Binder mutations against Asticcacaulis phytoene synthase

The site on phytoene synthase from Asticcacaulis posed a problem of mixed chemistry: leucine, isoleucine and aromatic side chains lay among acidic and basic ones, across helices and loops. A binder had to cover the nonpolar surface without stranding the charges. All structures and effects on binding described here were computed, not measured in an experiment.

Target sequence, possibly one domain of the enzyme: MTDIDTETVPRDEIVRLSANFIDDVQKREQVLAIFAFIELLRDVPARVSEPLLGDIRYTWWLEAIEEIAAGGKVRYHPLSAALEPLIREQGLDAEAFRTAIEAHRVLLDGKLSMRDALTVADHGAVLLIRQAARLLDAKADSETLAAPARFQALAALKAARLLRDEEAGEAEYRHLYREARAALKRVPTALLPLVLPSALAGDVWFGRTRGAFSVRARLLWAFVSGRI

Starting minibinder, 86 residues: GLTKEEREEALRLAYAVYRERLANNPDFFTGKLEDMPPDQQFDYAVFAGEPVDDAEIERLLRQFAEQPGDSSAQRELRALLAKADR

Predicted complex (target, then binder):
């Protein structure tokens, strides 16, 4: 956490590669900061051994977002500095960020049921991915992003071992995949980069790894075809 | 060391102290981490950033309690830690 450029980029290579399909460099960096924030929220349980400290860290972020929205202080963190202009100048909805932070608190209670995981995804990553959509095309309907964003978010939660094993099996995968595949046909081209990671979400769900070329080929195919 | 209940109360008190410092300091540092004053680096490490295990939590709470200040929350934190050391 020593350089704002390093801390505002997600560690997830699939997300970074997907963002390369955004032509405008500034918009790409802004989108990457939102994905880095999603990643940070998911990572809180792994960074603390004491659940109360994790809850305090979510409260820290909630208060940081509230202060940004009120025109107040910007707390020191590379992501708070990156998010401030998105909320104050680009008009992203601070309430969406507050909702996403609150949705993640349940991660501190242990592994999630599928029902709770869907709530975390829908009120967390999905909500913030729809905020990112406003940066790419403020007038586009982002509702079509919900299903593929949910699929990639659930795959990330499973890969982080935050889901109960008995609740995250083949049937759940197939349901998420089918809904994501169907909705992807309706995602506007300008918004596709936000949900290209869903093209690899099956591999993430099952713990499979691909070579770097294969990942890029899958992302390119999903981008040109609209298919996963 | 601290019981689980004592650690939880100490953490709540420490965050209350942090919020008071933030509220009462209009020029609270917002620059790069390595340029941050040592007491702000401490607050950041505990409340916003670095991985923290149980042994480090107790050490950091004691360091936090010894920082300058005389708020009600800080006095309570010091009293809690002093009682736990007996």
């Amino acid at each position: 956490m020593t350089d704002i450029d390093t801390e505002t980029v997600p560690r997830d290579e699939i997300v970074r590669l997907s963002a390369n399909f955004i032509d405008d460099v500034q918009k790409r960096e802004q989108v990457l900061a939102i994905f880095a924030f999603i990643e940070l929220l998911r990572d809180v349980p792994a960074r603390v051994s004491e659940p109360l400290l994790g809850d305090i860290r979510y409260t820290w972020w909630l208060e940081a977002i509230e202060e940004i929205a009120a025109g107040g202080k910007v707390r020191y963190h590379p992501l708070s500095a990156a998010l401030e202009p998105l909320i104050r100048e680009q008009g992203l909805d601070a309430e969406a960020f507050r909702t996403a932070i609150e949705a993640h608190r349940v991660l501190l209670d242990g592994k999630l049921s599928m029902r709770d995981a869907l709530t975390v995804a829908d009120h967390g990553a999905v909500l913030l991915i729809r905020q990112a959509a406003r940066l790419l095309d403020a007038k586009a309907d982002s509702e079509t992003l919900a299903a593929p964003a949910r699929f990639q978010a659930l795959a990330a939660l499973k890969a982080a071992r935050l889901l109960r094993d008995e609740e995250a099996g083949e049937a759940e995968y197939r349901h998420l995949y089918r809904e994501a595949r169907a909705a992807l046909k309706r995602v506007p081209t300008a918004l596709l980069p936000l949900v290209l990671p869903s093209a690899l979400a099956g591999d993430v769900w099952f713990g499979r790894t691909r070579g770097a070329f294969s990942v890029r080929a899958r992302l390119l195919w999903a981008f040109v075809s609209g298919r996963i | 060391g601290l019981t689980k209940e004592e650690r939880e109360e100490a953490l709540r008190l420490a965050y209350a102290v942090y919020r008071e410092r933030l509220a009462n300091n209009p020029d609270f540092f917002t620059g790069k981490l390595e340029d941050m004053p040592p007491d702000q680096q401490f607050d950041y490490a505990v409340f916003a950033g670095e991985p923290v295990d149980d042994a480090e939590i107790e050490r950091l709470l004691r360091q936090f309690a010894e920082q300058p200040g005389d708020s009600s929350a800080q006095r309570e934190l010091r009293a809690l830690l002093a009682k736990a050391d007996r």

The binder's first two helices lay against target L52, L53, I56 and W60, and the loop between them reached target Y76. Each variant was made from, and compared with, the best design so far, called the working design.

R19F changed a first-helix arginine that formed a salt bridge with target E63. The variant ranked far worse, and no reliable bound structure emerged. Phenylalanine cannot pair with a carboxylate, which may explain the loss.

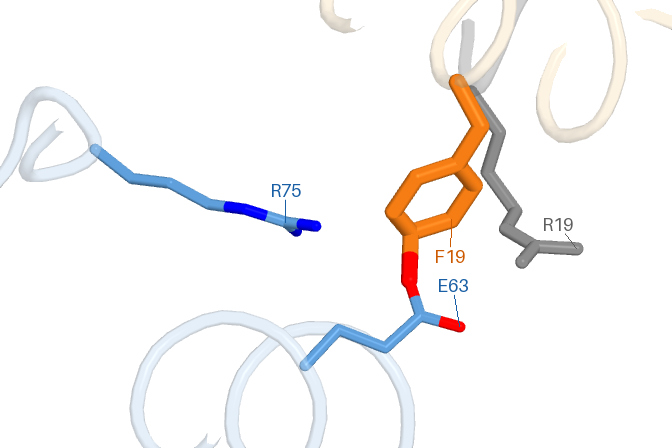
R19F near target E63 and R75, with the old side chain gray, the new one orange and target residues blue. In every panel, a dashed line is a polar contact in that particular model; only those that persist from model to model count as bonds in the text.

I57K altered a third-helix isoleucine that only grazed target S49, E50 and L53. Predicted affinity fell sharply, leaving the binder's placement uncertain. Such light contacts explained little, though a charge may have disturbed nonpolar packing.

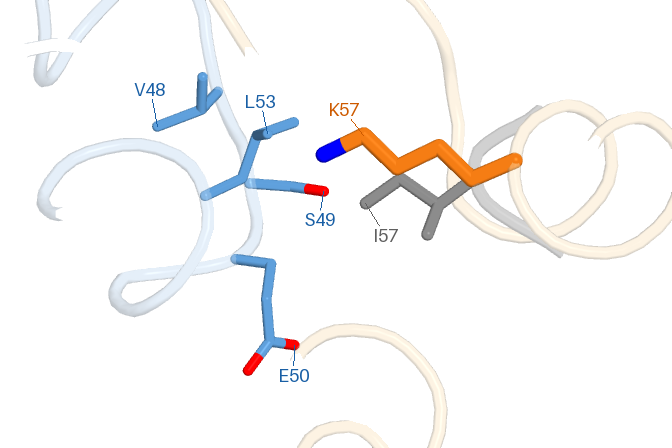
I57K, laid onto the earlier pose, with target V48, S49, E50 and L53.

F29S replaced a phenylalanine in the first loop that brushed target Y76. It came out ahead in the prediction and became the working design. S29 hydrogen-bonded to the backbone of target V74 and packed on Y76. Binder G31 gained a backbone bond to target H77, and binder P37 and Q40 met Y76, while binder Y44 left it. The smaller residue probably let the loop settle closer.

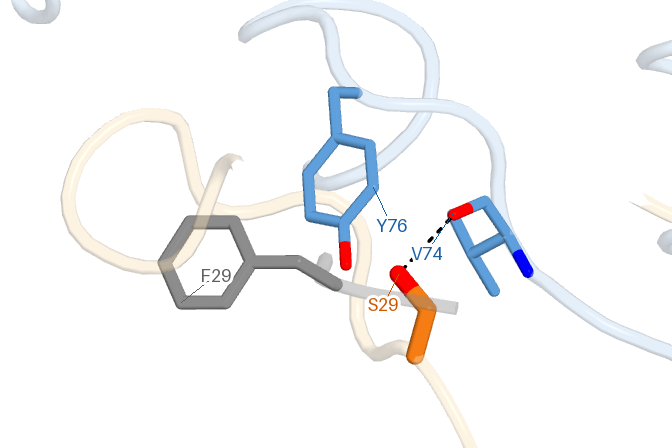
F29S with target V74 and Y76, the old binder laid onto the new pose.

R19S shortened the arginine that packed against and paired with target E63. This was a poorer predicted binder. Serine scarcely reached E63, and the missing salt bridge was again the likely cause.

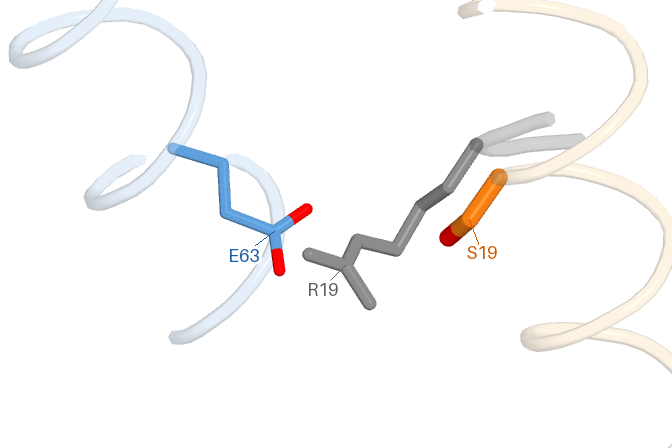
R19S with target E63.

In E34F, the original first-loop glutamate had only fleeting contact with target I4. Predicted affinity was lower. The ring merely skimmed target Y76, and binder G31 lost its bond to target H77, suggesting a disturbed loop with little gained in return.

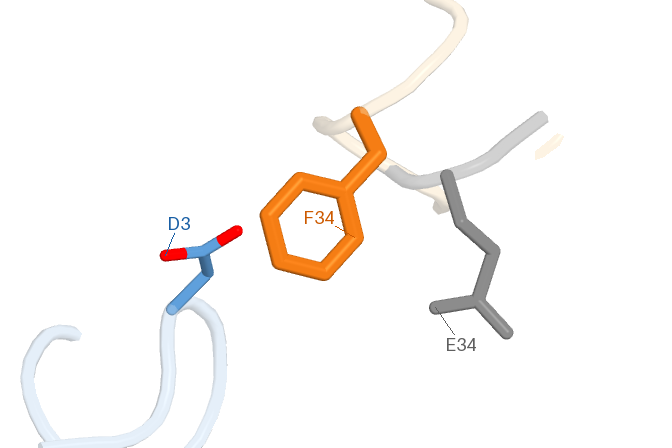
E34F with target D3, the old binder laid onto the new pose.

Y44A removed a second-helix ring that rested on target H77. The variant came out far behind in the prediction. Alanine made no lasting target contact, and binder S29, G31 and P37 lost contacts with target V74, H77 and Y76, respectively. The tyrosine seemed to brace the neighboring loop as well.

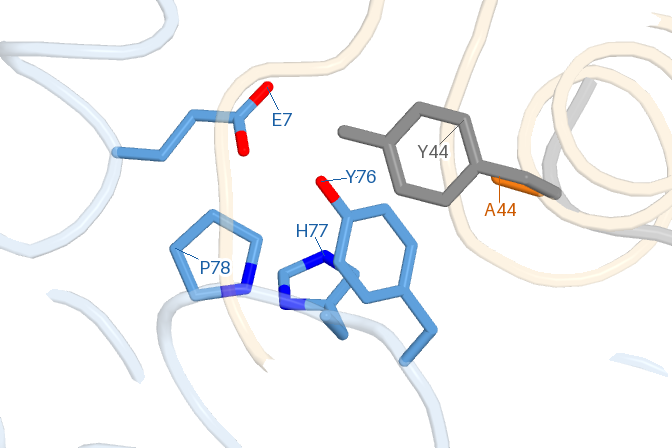
Y44A with target E7, Y76, H77 and P78.

I57L swapped the isoleucine lying lightly against target S49 and L53 for its isomer. The ranking was about the same, so I57 stayed. Leucine made no persistent target contact. Given the lysine result, nonpolar character probably mattered more here than exact shape.

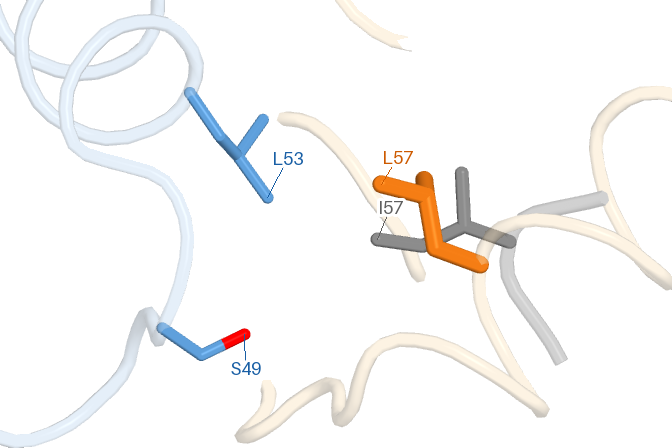
I57L with target S49 and L53.

E8W changed a first-helix glutamate that packed on target L52 and sat near the like charge of target E50. Predicted affinity decreased greatly. Tryptophan packed on both residues and hydrogen-bonded to E50. These seemingly favorable contacts did not explain the result.

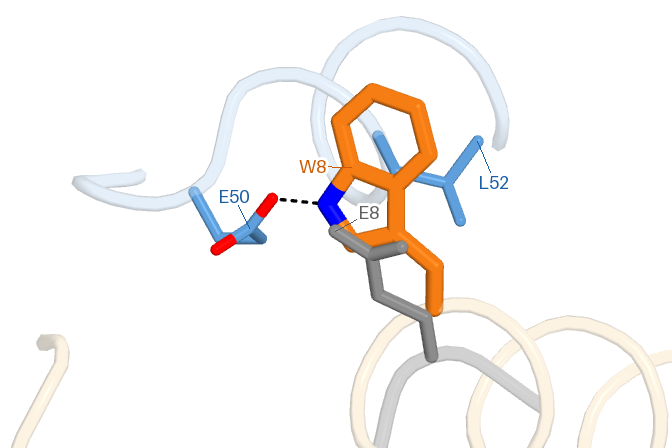
E8W with target E50 and L52.

T30I replaced a first-loop threonine in marginal contact with target V74 and A81. It ranked much worse. Isoleucine only grazed V74, while binder S29 lost its side-chain bond to that residue, L33 left target Y76, and F47 left target L53. The larger nonpolar group may have shifted the loop.

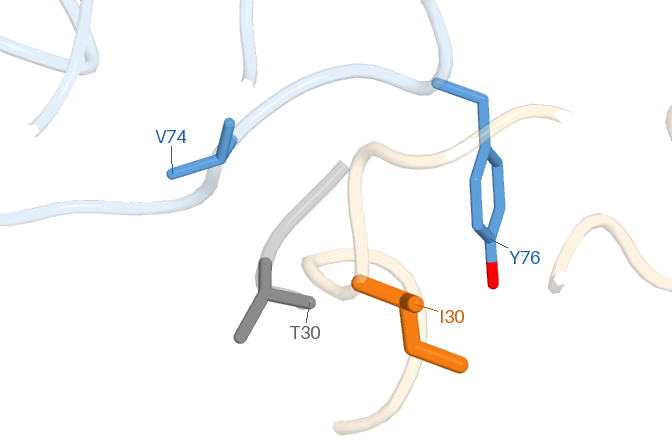
T30I with target V74 and Y76.

G31F added a ring to the loop glycine whose backbone bonded to target V74 and H77. Predicted affinity was essentially unchanged, and the mutation was not kept. F31 packed on target I4, Y76, H77 and P78, while binder D27 and F28 took over bonding to V74. The new contacts apparently offset the lost backbone bonds.

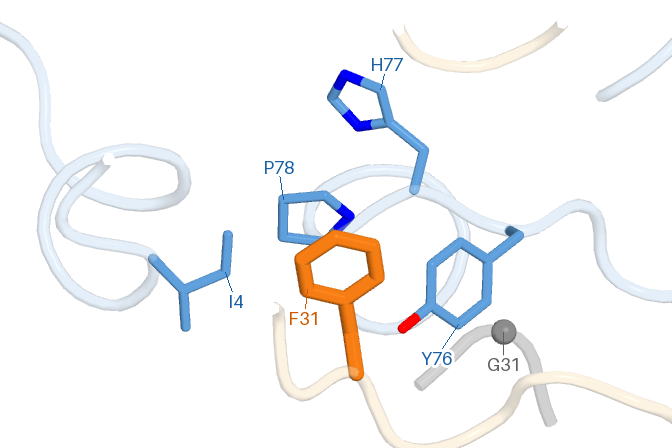
G31F with target I4, Y76, H77 and P78, the old binder laid onto the new pose.

R19N put a neutral amide in place of the arginine paired with target E63. The result was a far poorer predicted binder with no dependable docked position. Together with phenylalanine and serine, this suggested that the position needed positive charge and reach, beyond bulk or polarity alone.

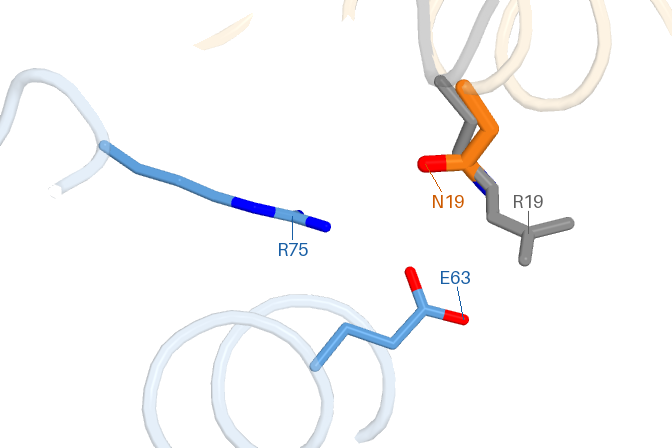
R19N with target E63 and R75.

P37L exchanged a first-loop proline that packed on target Y76. It came out behind in the prediction. Leucine found no stable contact, and binder G31 and F47 lost their contacts with target H77 and L53, respectively. Proline's ring probably both shaped the loop and supplied a packing surface.

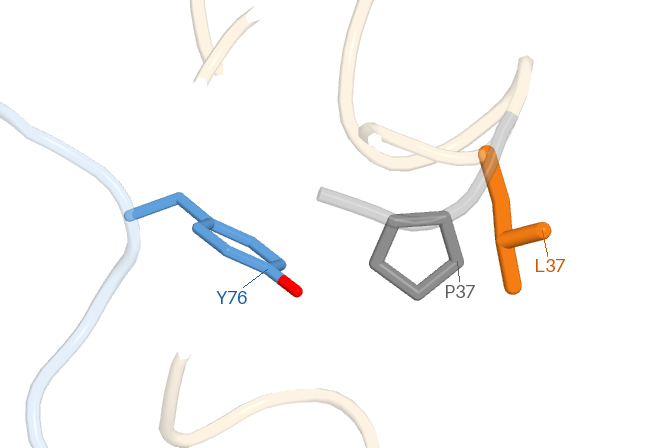
P37L with target Y76.

E50P changed the binder's own E50, in the second loop, whose backbone hydrogen-bonded to target R57. Predicted affinity increased, and the mutation joined the working design. Proline only lightly touched target R47 and R57. Binder F28 gained packing on target Y76, while binder S29 lost its side-chain bond to target V74. The contacts gave no clear explanation, but proline may have stiffened the loop in a suitable shape.

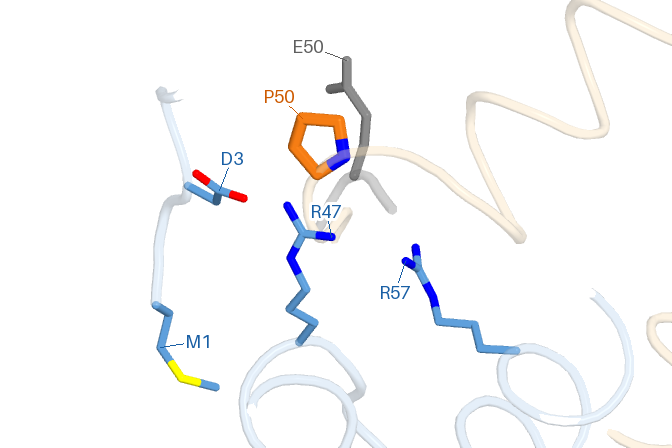
E50P with target M1, D3, R47 and R57.

F47V trimmed a second-helix phenylalanine that spanned target L53, I56 and W60. The variant ranked far worse. Valine still met I56 and W60 but missed L53, so it was probably too small to cover this hydrophobic patch.

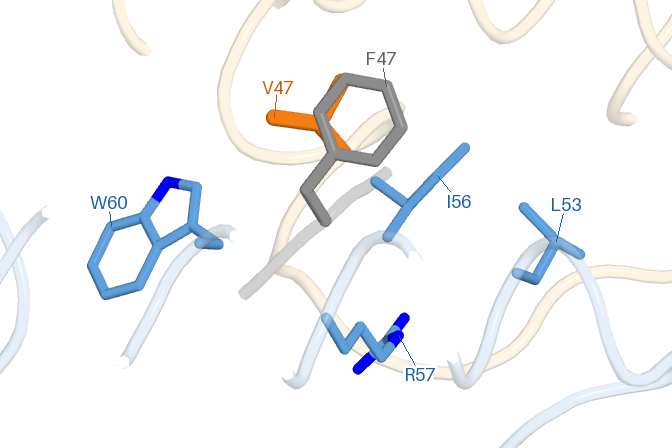
F47V with target L53, I56, R57 and W60.

V46L lengthened the adjacent valine, which engaged target R57 through its backbone. This gave a better predicted binder, and it became the working design. Leucine kept that bond and added packing on target L53. Binder S29 regained its side-chain bond to target V74, and binder D54 gained a backbone bond to target S49. Fuller coverage of L53 was the likely benefit.

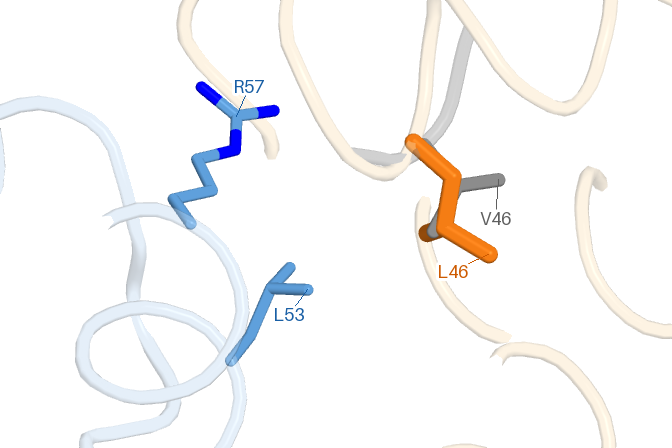
V46L with target L53 and R57.

L22R introduced a charge at a first-helix leucine that lay against target R75. The ranking hardly moved, and L22 was retained. Arginine still packed on R75 and formed a salt bridge with target E67. Repulsion from R75 and lost hydrogen bonds to target V74 and H77 may have cancelled the gain.

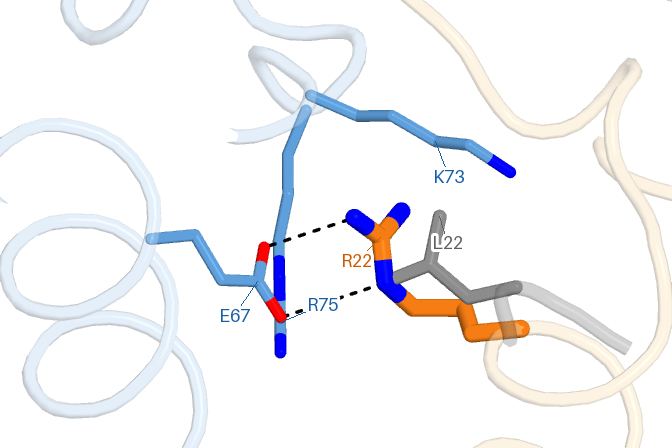
L22R with target E67, K73 and R75.

V52I enlarged a second-loop valine that packed on target V48 and bonded backbone to backbone with target R47 and S49. Predicted affinity stayed about level, so valine remained. Isoleucine made the same contacts, as might be expected where the backbone did much of the work.

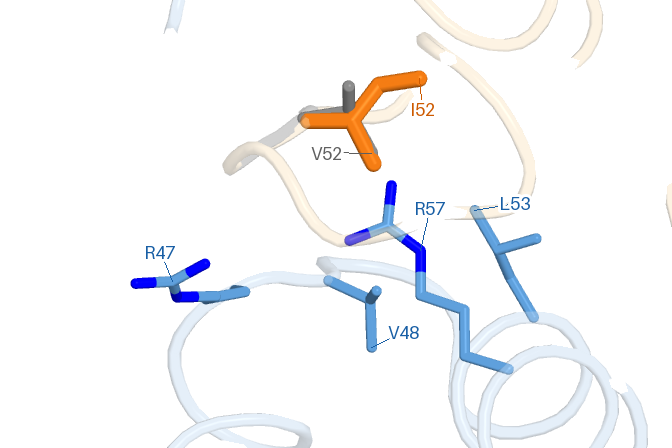
V52I with target R47, V48, L53 and R57.

G31K placed lysine at the glycine whose backbone bonded to target H77. It ranked worse. Lysine barely reached target I4, the H77 bond disappeared, and binder S29 lost its side-chain bond to target V74. Unlike phenylalanine, lysine apparently offered no packing to compensate.

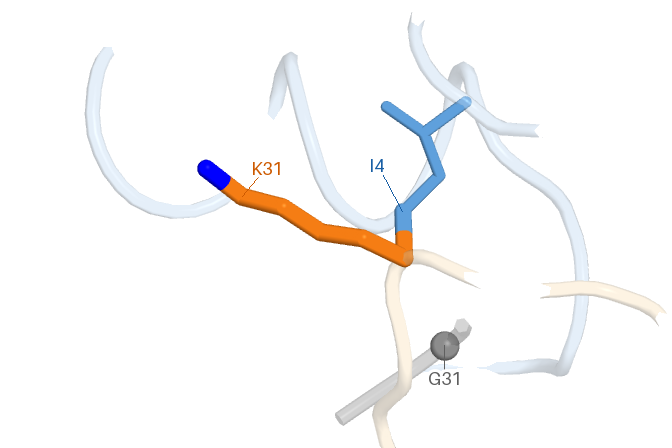
G31K with target I4, the old binder laid onto the new pose.

The best design overall carried F29S, E50P and V46L. It ranked far better than the start, and its interface was predicted with confidence.

Final sequence: GLTKEEREEALRLAYAVYRERLANNPDFSTGKLEDMPPDQQFDYALFAGPPVDDAEIERLLRQFAEQPGDSSAQRELRALLAKADR

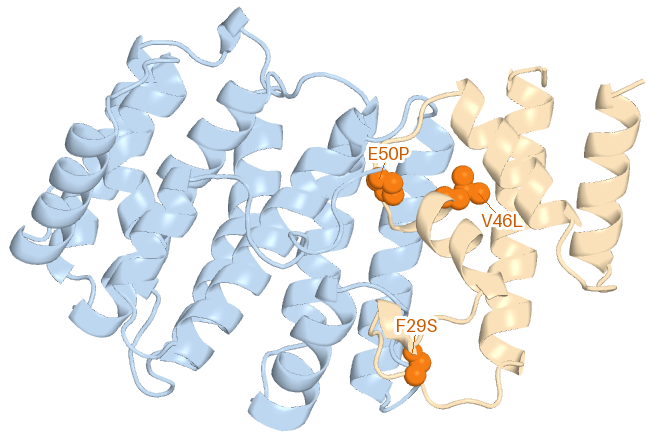
The final complex, with the target pale blue, the binder pale orange and the side chains changed from the start as orange spheres.

The predictions favored ample hydrophobic cover over target L53, I56 and W60, supplied by binder F47 with L46 adding to it at L53. They favored arginine at binder 19 opposite target E63, and tyrosine at binder 44 against target H77. Binder Y15 and Y18 also packed and hydrogen-bonded around target W60 and E63, though neither was varied.

Along target V74 to H77, the preference was for a close-fitting binder loop with serine at 29, threonine at 30 and proline at 37, and at 31 either glycine for backbone bonding or phenylalanine for packing. In the second loop, proline was favored at binder 50. The final model had backbone bonds from binder 45, 46, 49 and 50 to target R57, and from binder 52, where valine and isoleucine served alike, to target R47 and S49. Binder 57 accepted either isoleucine or leucine.

The predictions argued against neutralizing binder R19, shrinking Y44 or F47, and placing lysine at 31 or 57. They also disfavored tryptophan at binder 8, isoleucine at 30, phenylalanine at 34 and leucine at 37. An added contact or salt bridge did not by itself raise predicted affinity, and most losing mutations in the first loop also cost its neighbors their hold on the target.